Designing a minibinder for an NFYB/HAP3 family subunit

A lone phenylalanine stood out among the aliphatic and charged side chains of this binding site. It belonged to the target, an NFYB/HAP3 family transcription factor subunit.

Target sequence: MARLPKAPFEKILKDSAKDVRVSGSAARELSELMEEISKDIASDAAELARHASRKTILREDVRLASKRRR

Starting binder: HVEEEDEDESENEEEIEALEYAYDVAEVMESITIRVIRRLERRLRRAERDGSKKGKKRVKELKAMIKLARKVLEIVEEEIEDLEEEIEEAES

This is the structural model for those sequences.
């Protein structure tokens, strides 16, 4: 048990959503935006791994991809 | 092994790695949230130019979405600051 999961972080996000009311369609739109952006970051991270001749996407690849301008 | 793990140097390294993992995740979440806000702000500007009844309803909806996203951003940025402090303490 050397590492805690990210449950506290997830709880904060869920609590934030409970404090601000949005319609069901607005919530779906927000989720779609988050998913689209996450896919772009994942795709960029995969390109970084391939450029480095690796098959494994490292945490650093995701971090660098998240900070790239698009 | 009857040795306790809490005083081991490898145990401190595992704590630091776990904190750094959480920090990296939080920074990615921050980046995603900022990009979401930017896209919503562009949609808000378009809706504000529409002036119709449908446009005014859209403006209210987008403002609520941006308010939610900004609250998430504030919490994530606070978590990043807390993690930076925890990492610094673990490394000292």
């Amino acid at each position: 048990m050397a590492r805690l999961p990210k449950a506290p972080f997830e709880k904060i996000l869920k609590d934030s959503a409970k404090d601000v009311r949005v319609s069901g369609s607005a919530a779906r739109e927000l989720s779609e935006l988050m998913e689209e952006i996450s896919k772009d970051i994942a795709s960029d991270a995969a390109e970084l791994a391939r450029h480095a001749s690796r098959k494994t996407i490292l945490r650093e690849d995701v971090r660098l991809a998240s900070k790239r301008r698009r | 092994h009857v040795e306790e793990e809490d005083e081991d140097e490898s145990e401190n390294e595992e704590e630091i790695e776990a904190l750094e993992y959480a920090y990296d995740v939080a920074e990615v979440m921050e980046s995603i949230t900022i990009r979401v806000i930017r896209r919503l702000e562009r949609r808000l500007r378009r809706a504000e130019r529409d002036g119709s009844k449908k446009g005014k309803k859209r403006v209210k909806e987008l403002k609520a979405m941006i308010k939610l996203a900004r609250k998430v951003l504030e919490i994530v940025e606070e978590e990043i600051e807390d993690l930076e402090e925890e990492i610094e303490e673990a490394e000292s």

The 92-residue binder began with two helices against the target. The first reached target Phe9 and ran from around Arg59 past Ile41, Ile37 and Leu33, while the second covered target residues from Ile12 to Leu30. All structures and effects on binding described here came from computation, not experiment. Each variant changed the best binder so far, called the reference, and was compared with it.

1. A18M/L40E changed binder Ala18, which had no lasting contact, and Leu40, which rested on target Leu33. Against the target, this variant was predicted to perform worse than the reference. Glu40 still reached Leu33 but sat near target Glu29, so repulsion between the acids may have contributed.

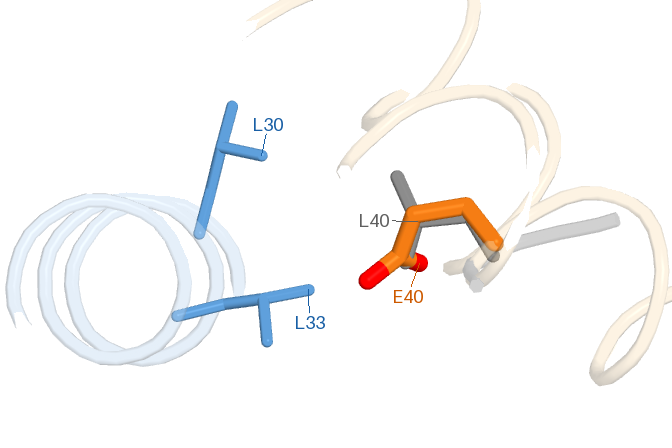
L40E beside target Leu30 and Leu33, with the old side chain gray, the new one orange and target residues blue. In every panel, a dashed line is a polar contact in that particular model; only those that persist from model to model count as bonds in the text.

2. S31Y/I32V/R35F replaced binder Ser31, against target Ser66, and Ile32 and Arg35, both against target Ile37 and Ile41. Arg35 also hydrogen-bonded to the target backbone. The computed consequence for complex formation was a loss. Tyr31 stayed on Ser66 and Val32 reached target Phe9, but Phe35 lacked the backbone bonds. Contacts earlier in the helix disappeared, suggesting that it had shifted.

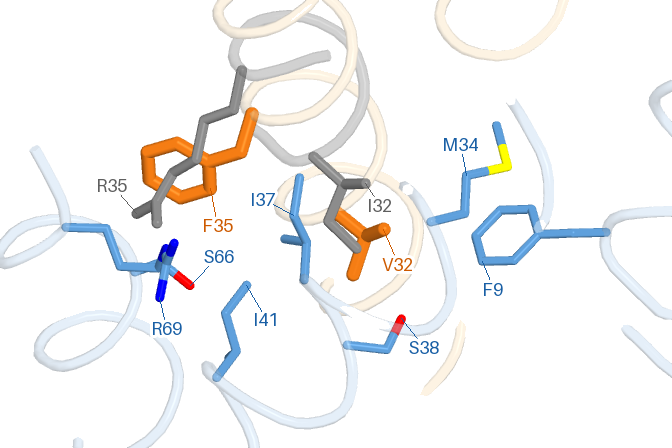
R35F and I32V with target Phe9, Met34, Ile37, Ile41 and Arg69.

3. E14Q/R39Y altered binder Glu14, with no regular partner, and Arg39, which lay across target Leu33 and Ile37 and formed salt bridges with Glu36 and Asp40. The variant was expected to bind less tightly than the reference. Tyr39 kept only Leu33, probably because a neutral ring could not replace arginine's reach and charge.

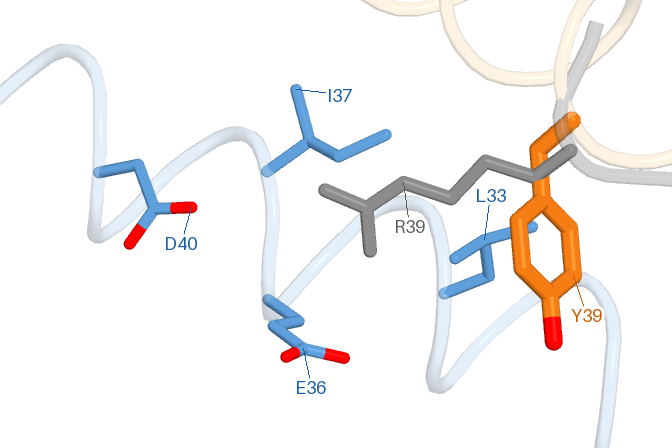
R39Y with target Leu33, Glu36, Ile37 and Asp40.

4. A18I/V36S/M65F changed the binder's unengaged Ala18, its Val36, against target Leu33, Met34 and Ile37, and its Met65, against target Ala26, Glu29 and Leu30. In the prediction, it performed far worse than the reference. No reliable bound arrangement emerged, so contacts could not explain the result.

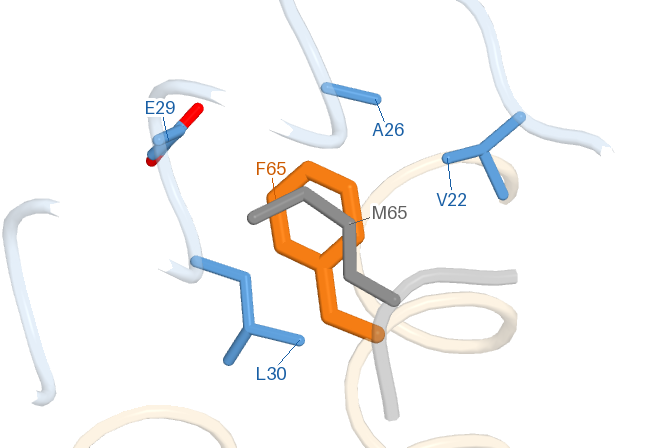
M65F with target Val22, Ala26, Glu29 and Leu30.

5. V28H replaced a binder valine that touched target Ser66. The modelled effect on complex formation was a loss. His28 met target Ile41 and Val62 instead, and its larger, polar ring may have suited those nonpolar neighbors poorly.

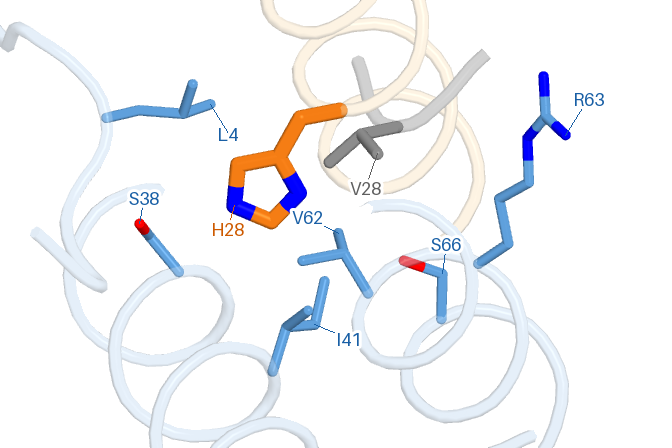
V28H with target Ile41, Val62 and Ser66.

6. R35I/K67R/I75K changed binder Arg35, on target Ile37, Ile41 and nearby backbone; Lys67, without a steady partner; and Ile75, on target Ile12 and Ser16. Expected to bind more tightly, this variant became the reference. Ile35 lay against target Ile37, Arg69 and Arg70, Arg67 reached target Val20, and Lys75 added target Asp15. Binder Arg38 also hydrogen-bonded to Arg70's backbone. Engaging the target's tail plausibly helped, though no change was tested alone.

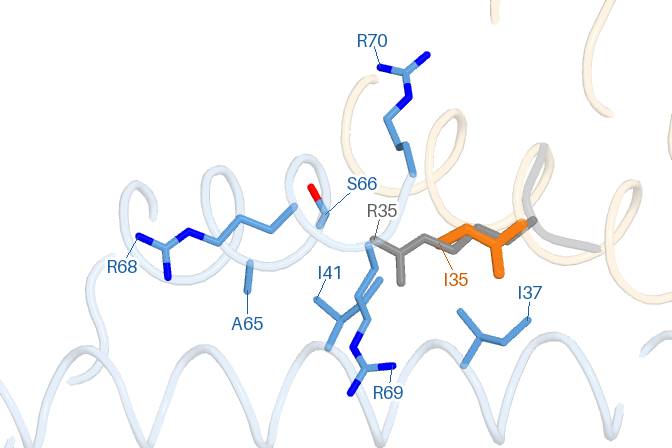
R35I with target Ile37, Ile41, Arg69 and Arg70.

7. E30Q/M65F/L68E altered binder Glu30, salt-bridged to target Arg70; Met65, on target Ala26, Glu29 and Leu30; and Leu68, nestled among target Leu13, Ser16, Ala17, Val20, Val22 and Leu30. Its predicted performance fell below the reference's. Gln30 hydrogen-bonded to Arg70, Phe65 lost Ala26, and Glu68 retained only Val20. A carboxylate was probably unwelcome in that largely nonpolar pocket.

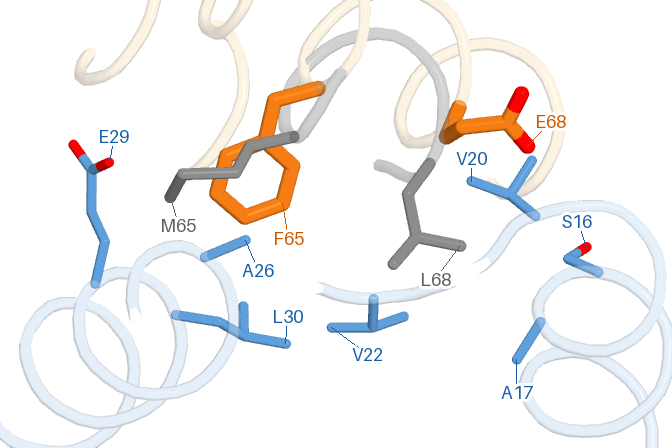
L68E and M65F with target Val20, Val22, Ala26, Glu29 and Leu30.

8. A64G removed a binder methyl group that only grazed target Val20, Arg21 and Val22. It made essentially no difference to computed complex formation, and the reference stayed. Gly64 still brushed the valines, suggesting that the methyl had contributed little.

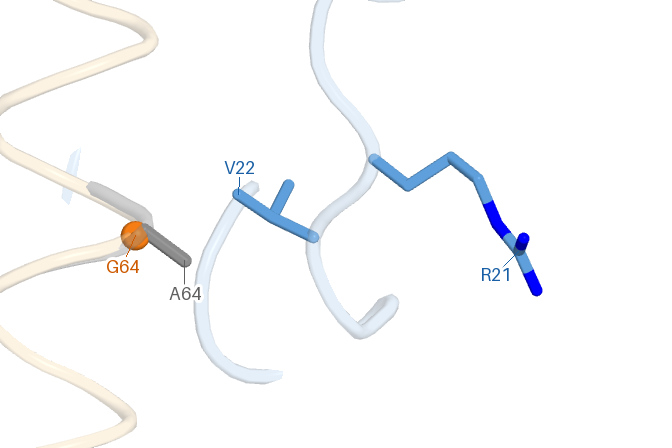
A64G with target Arg21 and Val22.

9. E30D/R39A/L68A shortened binder Glu30, paired with target Arg70; Arg39, paired with target Glu36 and Asp40; and the pocket-filling Leu68. The variant was expected to bind more weakly than the reference. Asp30 preserved its salt bridge, but Ala39 touched only target Leu33 and Ala68 only target Leu13. Either alanine could have accounted for the decline.

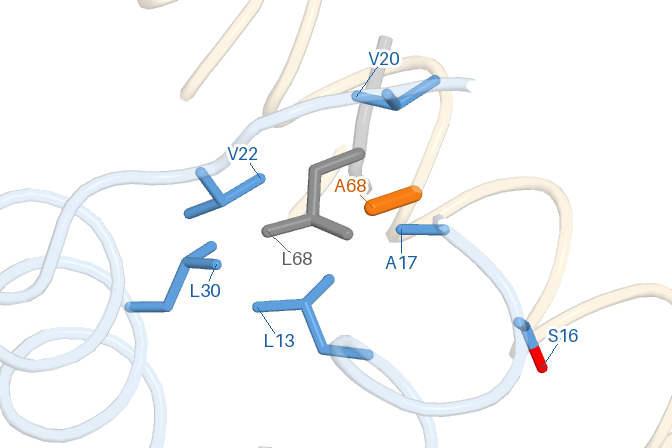
L68A with target Leu13, Val20, Val22 and Leu30.

10. I34W/V36Y/R39K changed binder Ile34, skimming target Arg70; Val36, on target Leu33, Met34 and Ile37; and Arg39, bridging to target Glu36 and Asp40. It was predicted to perform far worse than the reference. Trp34 leaned on Arg70, Tyr36 hydrogen-bonded to target Leu30's backbone, and Lys39 lost Asp40. Despite its added contacts, tyrosine may have been too bulky for the helices to sit well together.

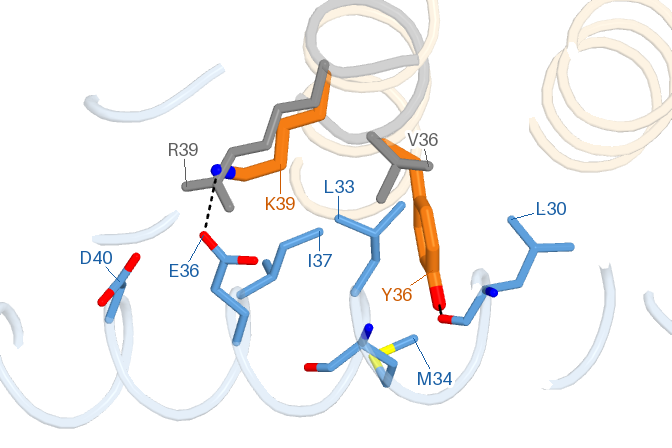
V36Y and R39K with target Leu30, Leu33, Glu36 and Asp40.

11. A64N/L68M replaced binder Ala64, at the rim near target Val20, and Leu68, in the adjoining pocket. The computed result for complex formation was a loss. Asn64 remained peripheral, while Met68 kept target Leu13, Val20 and Val22 but lost Ser16, Ala17 and Leu30. Leucine's branched shape may have mattered as well as its hydrophobicity.

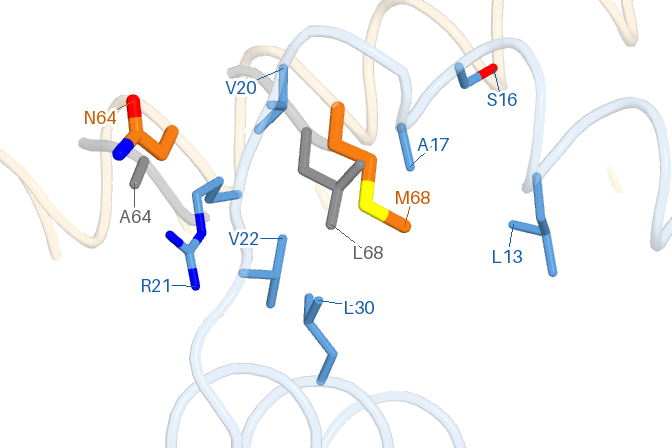
L68M and A64N with target Leu13, Val20, Arg21, Val22 and Leu30.

12. I35E/V36A/K71H changed binder Ile35, on target Ile37, Arg69 and Arg70; Val36, on target Leu33, Met34 and Ile37; and Lys71, touching target Ser16 and salt-bridged to Asp19. Expected to bind about as well as the reference, it was not kept. Glu35 retained only Ile37, Ala36 lost Ile37, and His71 traded the salt bridge for a hydrogen bond to Ser16. Gains and losses may have cancelled.

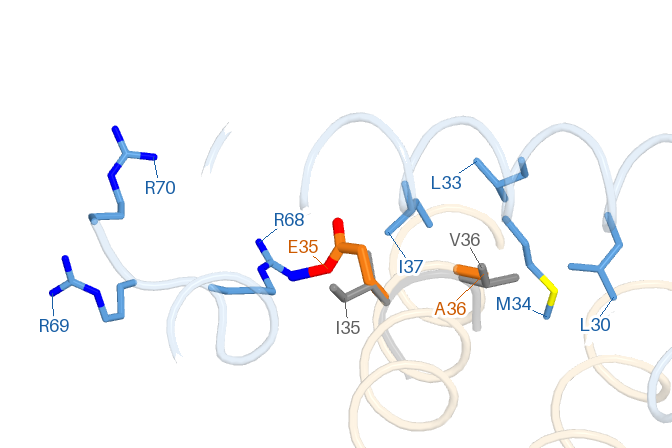
V36A and I35E with target Leu33, Met34, Ile37, Arg69 and Arg70.

13. E27Q/S31K/R38F altered binder Glu27, paired with target Lys67; Ser31, against target Ser66 and Arg70; and Arg38, bonded to Arg70's backbone. Its modelled performance was worse than the reference's. Gln27 and Phe38 had no lasting partners, while Lys31 hydrogen-bonded to target Arg69's backbone. Losing the earlier polar links to the tail was a likely cost.

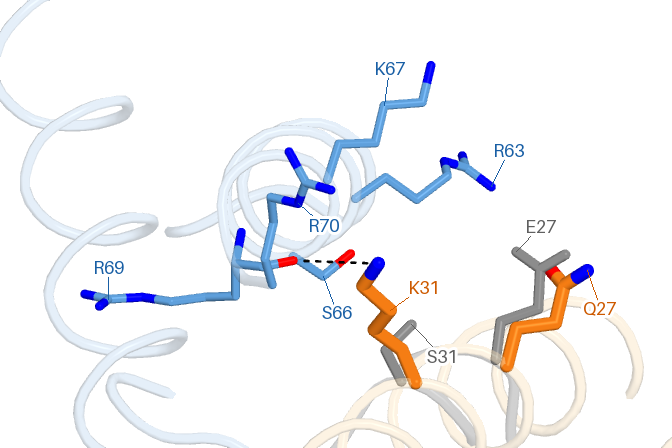
S31K and E27Q with target Ser66, Lys67, Arg69 and Arg70.

14. V36A alone trimmed the binder valine facing target Leu33, Met34 and Ile37. The predicted consequence for complex formation was a gain, making this the reference. Ala36 touched only Leu33, but binder Thr33, Leu68 and Ala69 gained target Met34, Ala27 and Leu30, respectively. The smaller side chain probably let the helices settle more snugly, even though binder Arg39 lost its bridge to target Glu36. By implication, I35E/K71H had offset this benefit in variant 12.

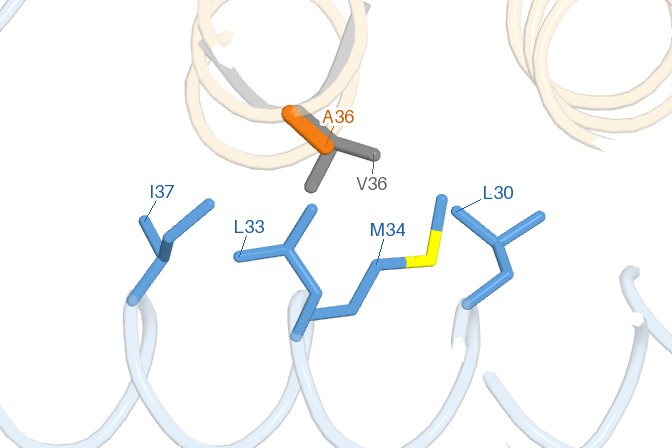
V36A with target Leu30, Leu33, Met34 and Ile37.

15. Y21V/S31N replaced binder Tyr21, against target Arg59, and Ser31, against target Ser66 and Arg70. The variant was expected to bind more tightly than the reference and took its place. Val21 stayed on Arg59, which gained a salt bridge from binder Glu17, and Asn31 hydrogen-bonded to Ser66 and Arg70. Either set of new polar links could have supplied the benefit.

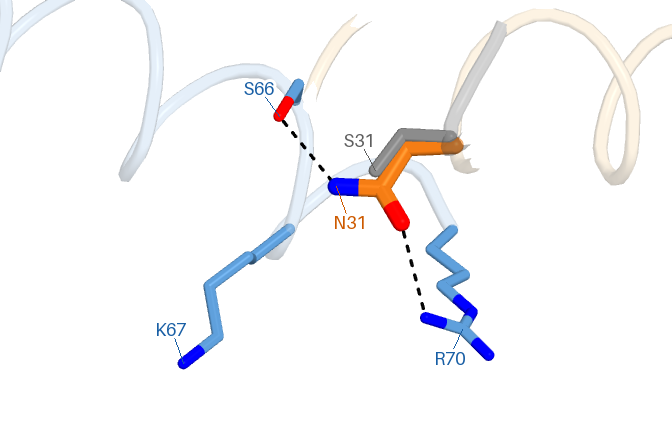
S31N with target Ser66, Lys67 and Arg70.

16. A36L/M65K/K71L changed binder Ala36, on target Leu33; Met65, on target Ala26 and Glu29; and Lys71, on target Ser16, Asp19 and Val20. It was computed to perform far worse than the reference. Leu36 spread onto target Leu30, Met34 and Ile37, Lys65 paired with Glu29, and Leu71 made only glancing contact. Binder Ile32 and Thr33 lost contacts, suggesting that Leu36 acted as a wedge.

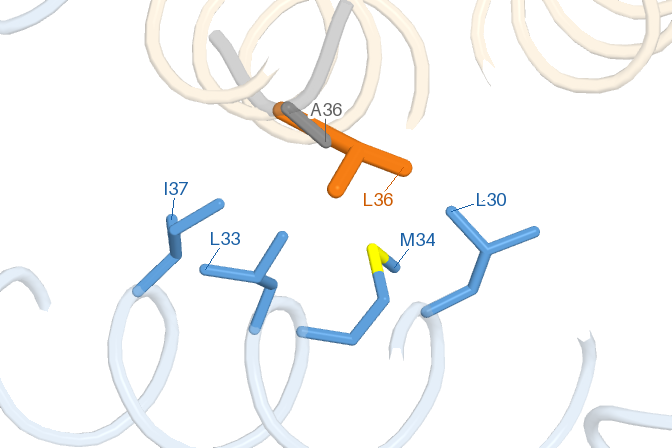
A36L with target Leu30, Leu33, Met34 and Ile37.

17. A18P/D24E altered binder Ala18, still without a partner, and Asp24, salt-bridged to target Arg59. Predicted complex formation was about the same, so the reference stood. Pro18 found no partner and Glu24 kept the bridge, suggesting that charge mattered more than length there. Proline often disrupts helices, but no net cost was apparent.

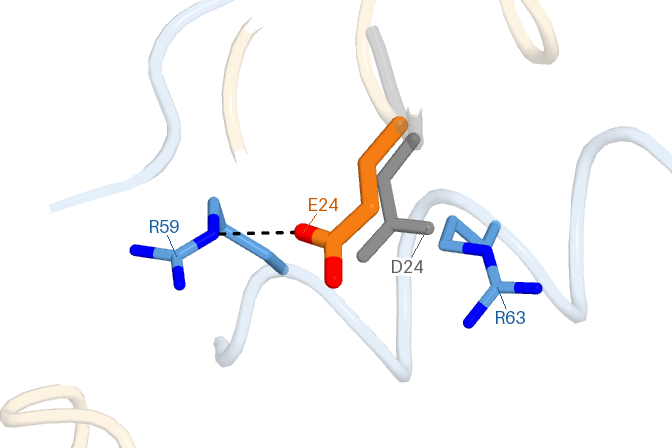
D24E with target Arg59 and Arg63.

18. E30D/A36D replaced binder Glu30, now just brushing target Arg70, and Ala36, on target Leu33. The variant was expected to bind far less tightly than the reference. Asp30 formed a salt bridge with Arg70, while Asp36 lay against target Leu33 and Ile37. Burying a charge among those hydrocarbons was the likelier cause.

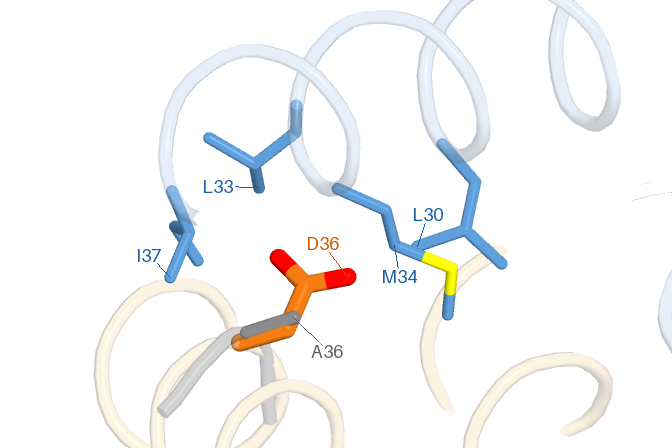
A36D with target Leu30, Leu33, Met34 and Ile37.

The best design was variant 15, which carried Y21V/S31N/R35I/V36A/K67R/I75K and was predicted to bind far better than the starting binder.

Final sequence: HVEEEDEDESENEEEIEALEVAYDVAEVMENITIIAIRRLERRLRRAERDGSKKGKKRVKELKAMIRLARKVLEKVEEEIEDLEEEIEEAES

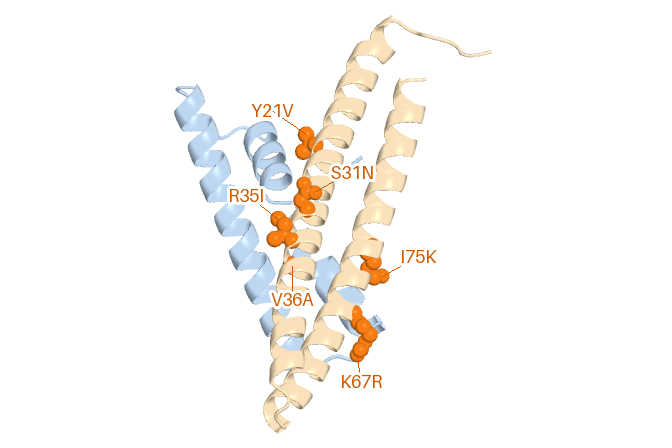
The final complex, with the target pale blue, the binder pale orange and side chains that differ from the start as orange spheres.

The predictions favored a nonpolar core, with binder Met29 and Ile32 around target Phe9, Ile35 against target Ile37 and the tail, and Leu68 in the pocket lined by target Leu13, Val22 and Leu30. At binder position 36 they favored something small and nonpolar. Alanine there was the only change to help in isolation, whereas variants carrying serine, aspartate, leucine or tyrosine all fared far worse, though always alongside other changes.

Around that core, the favored binder offered complementary polar groups: Arg39 for target Asp40, acids at 17 and 24 for target Arg59, and hydrogen-bonding Asn31 and Arg38 for the target's tail. The predictions argued against histidine in place of binder Val28. Less directly, through combined changes, they also argued against replacing binder Arg39, Met65 or Leu68, putting tyrosine or lysine at 31, or placing an acid at 40 beside target Glu29.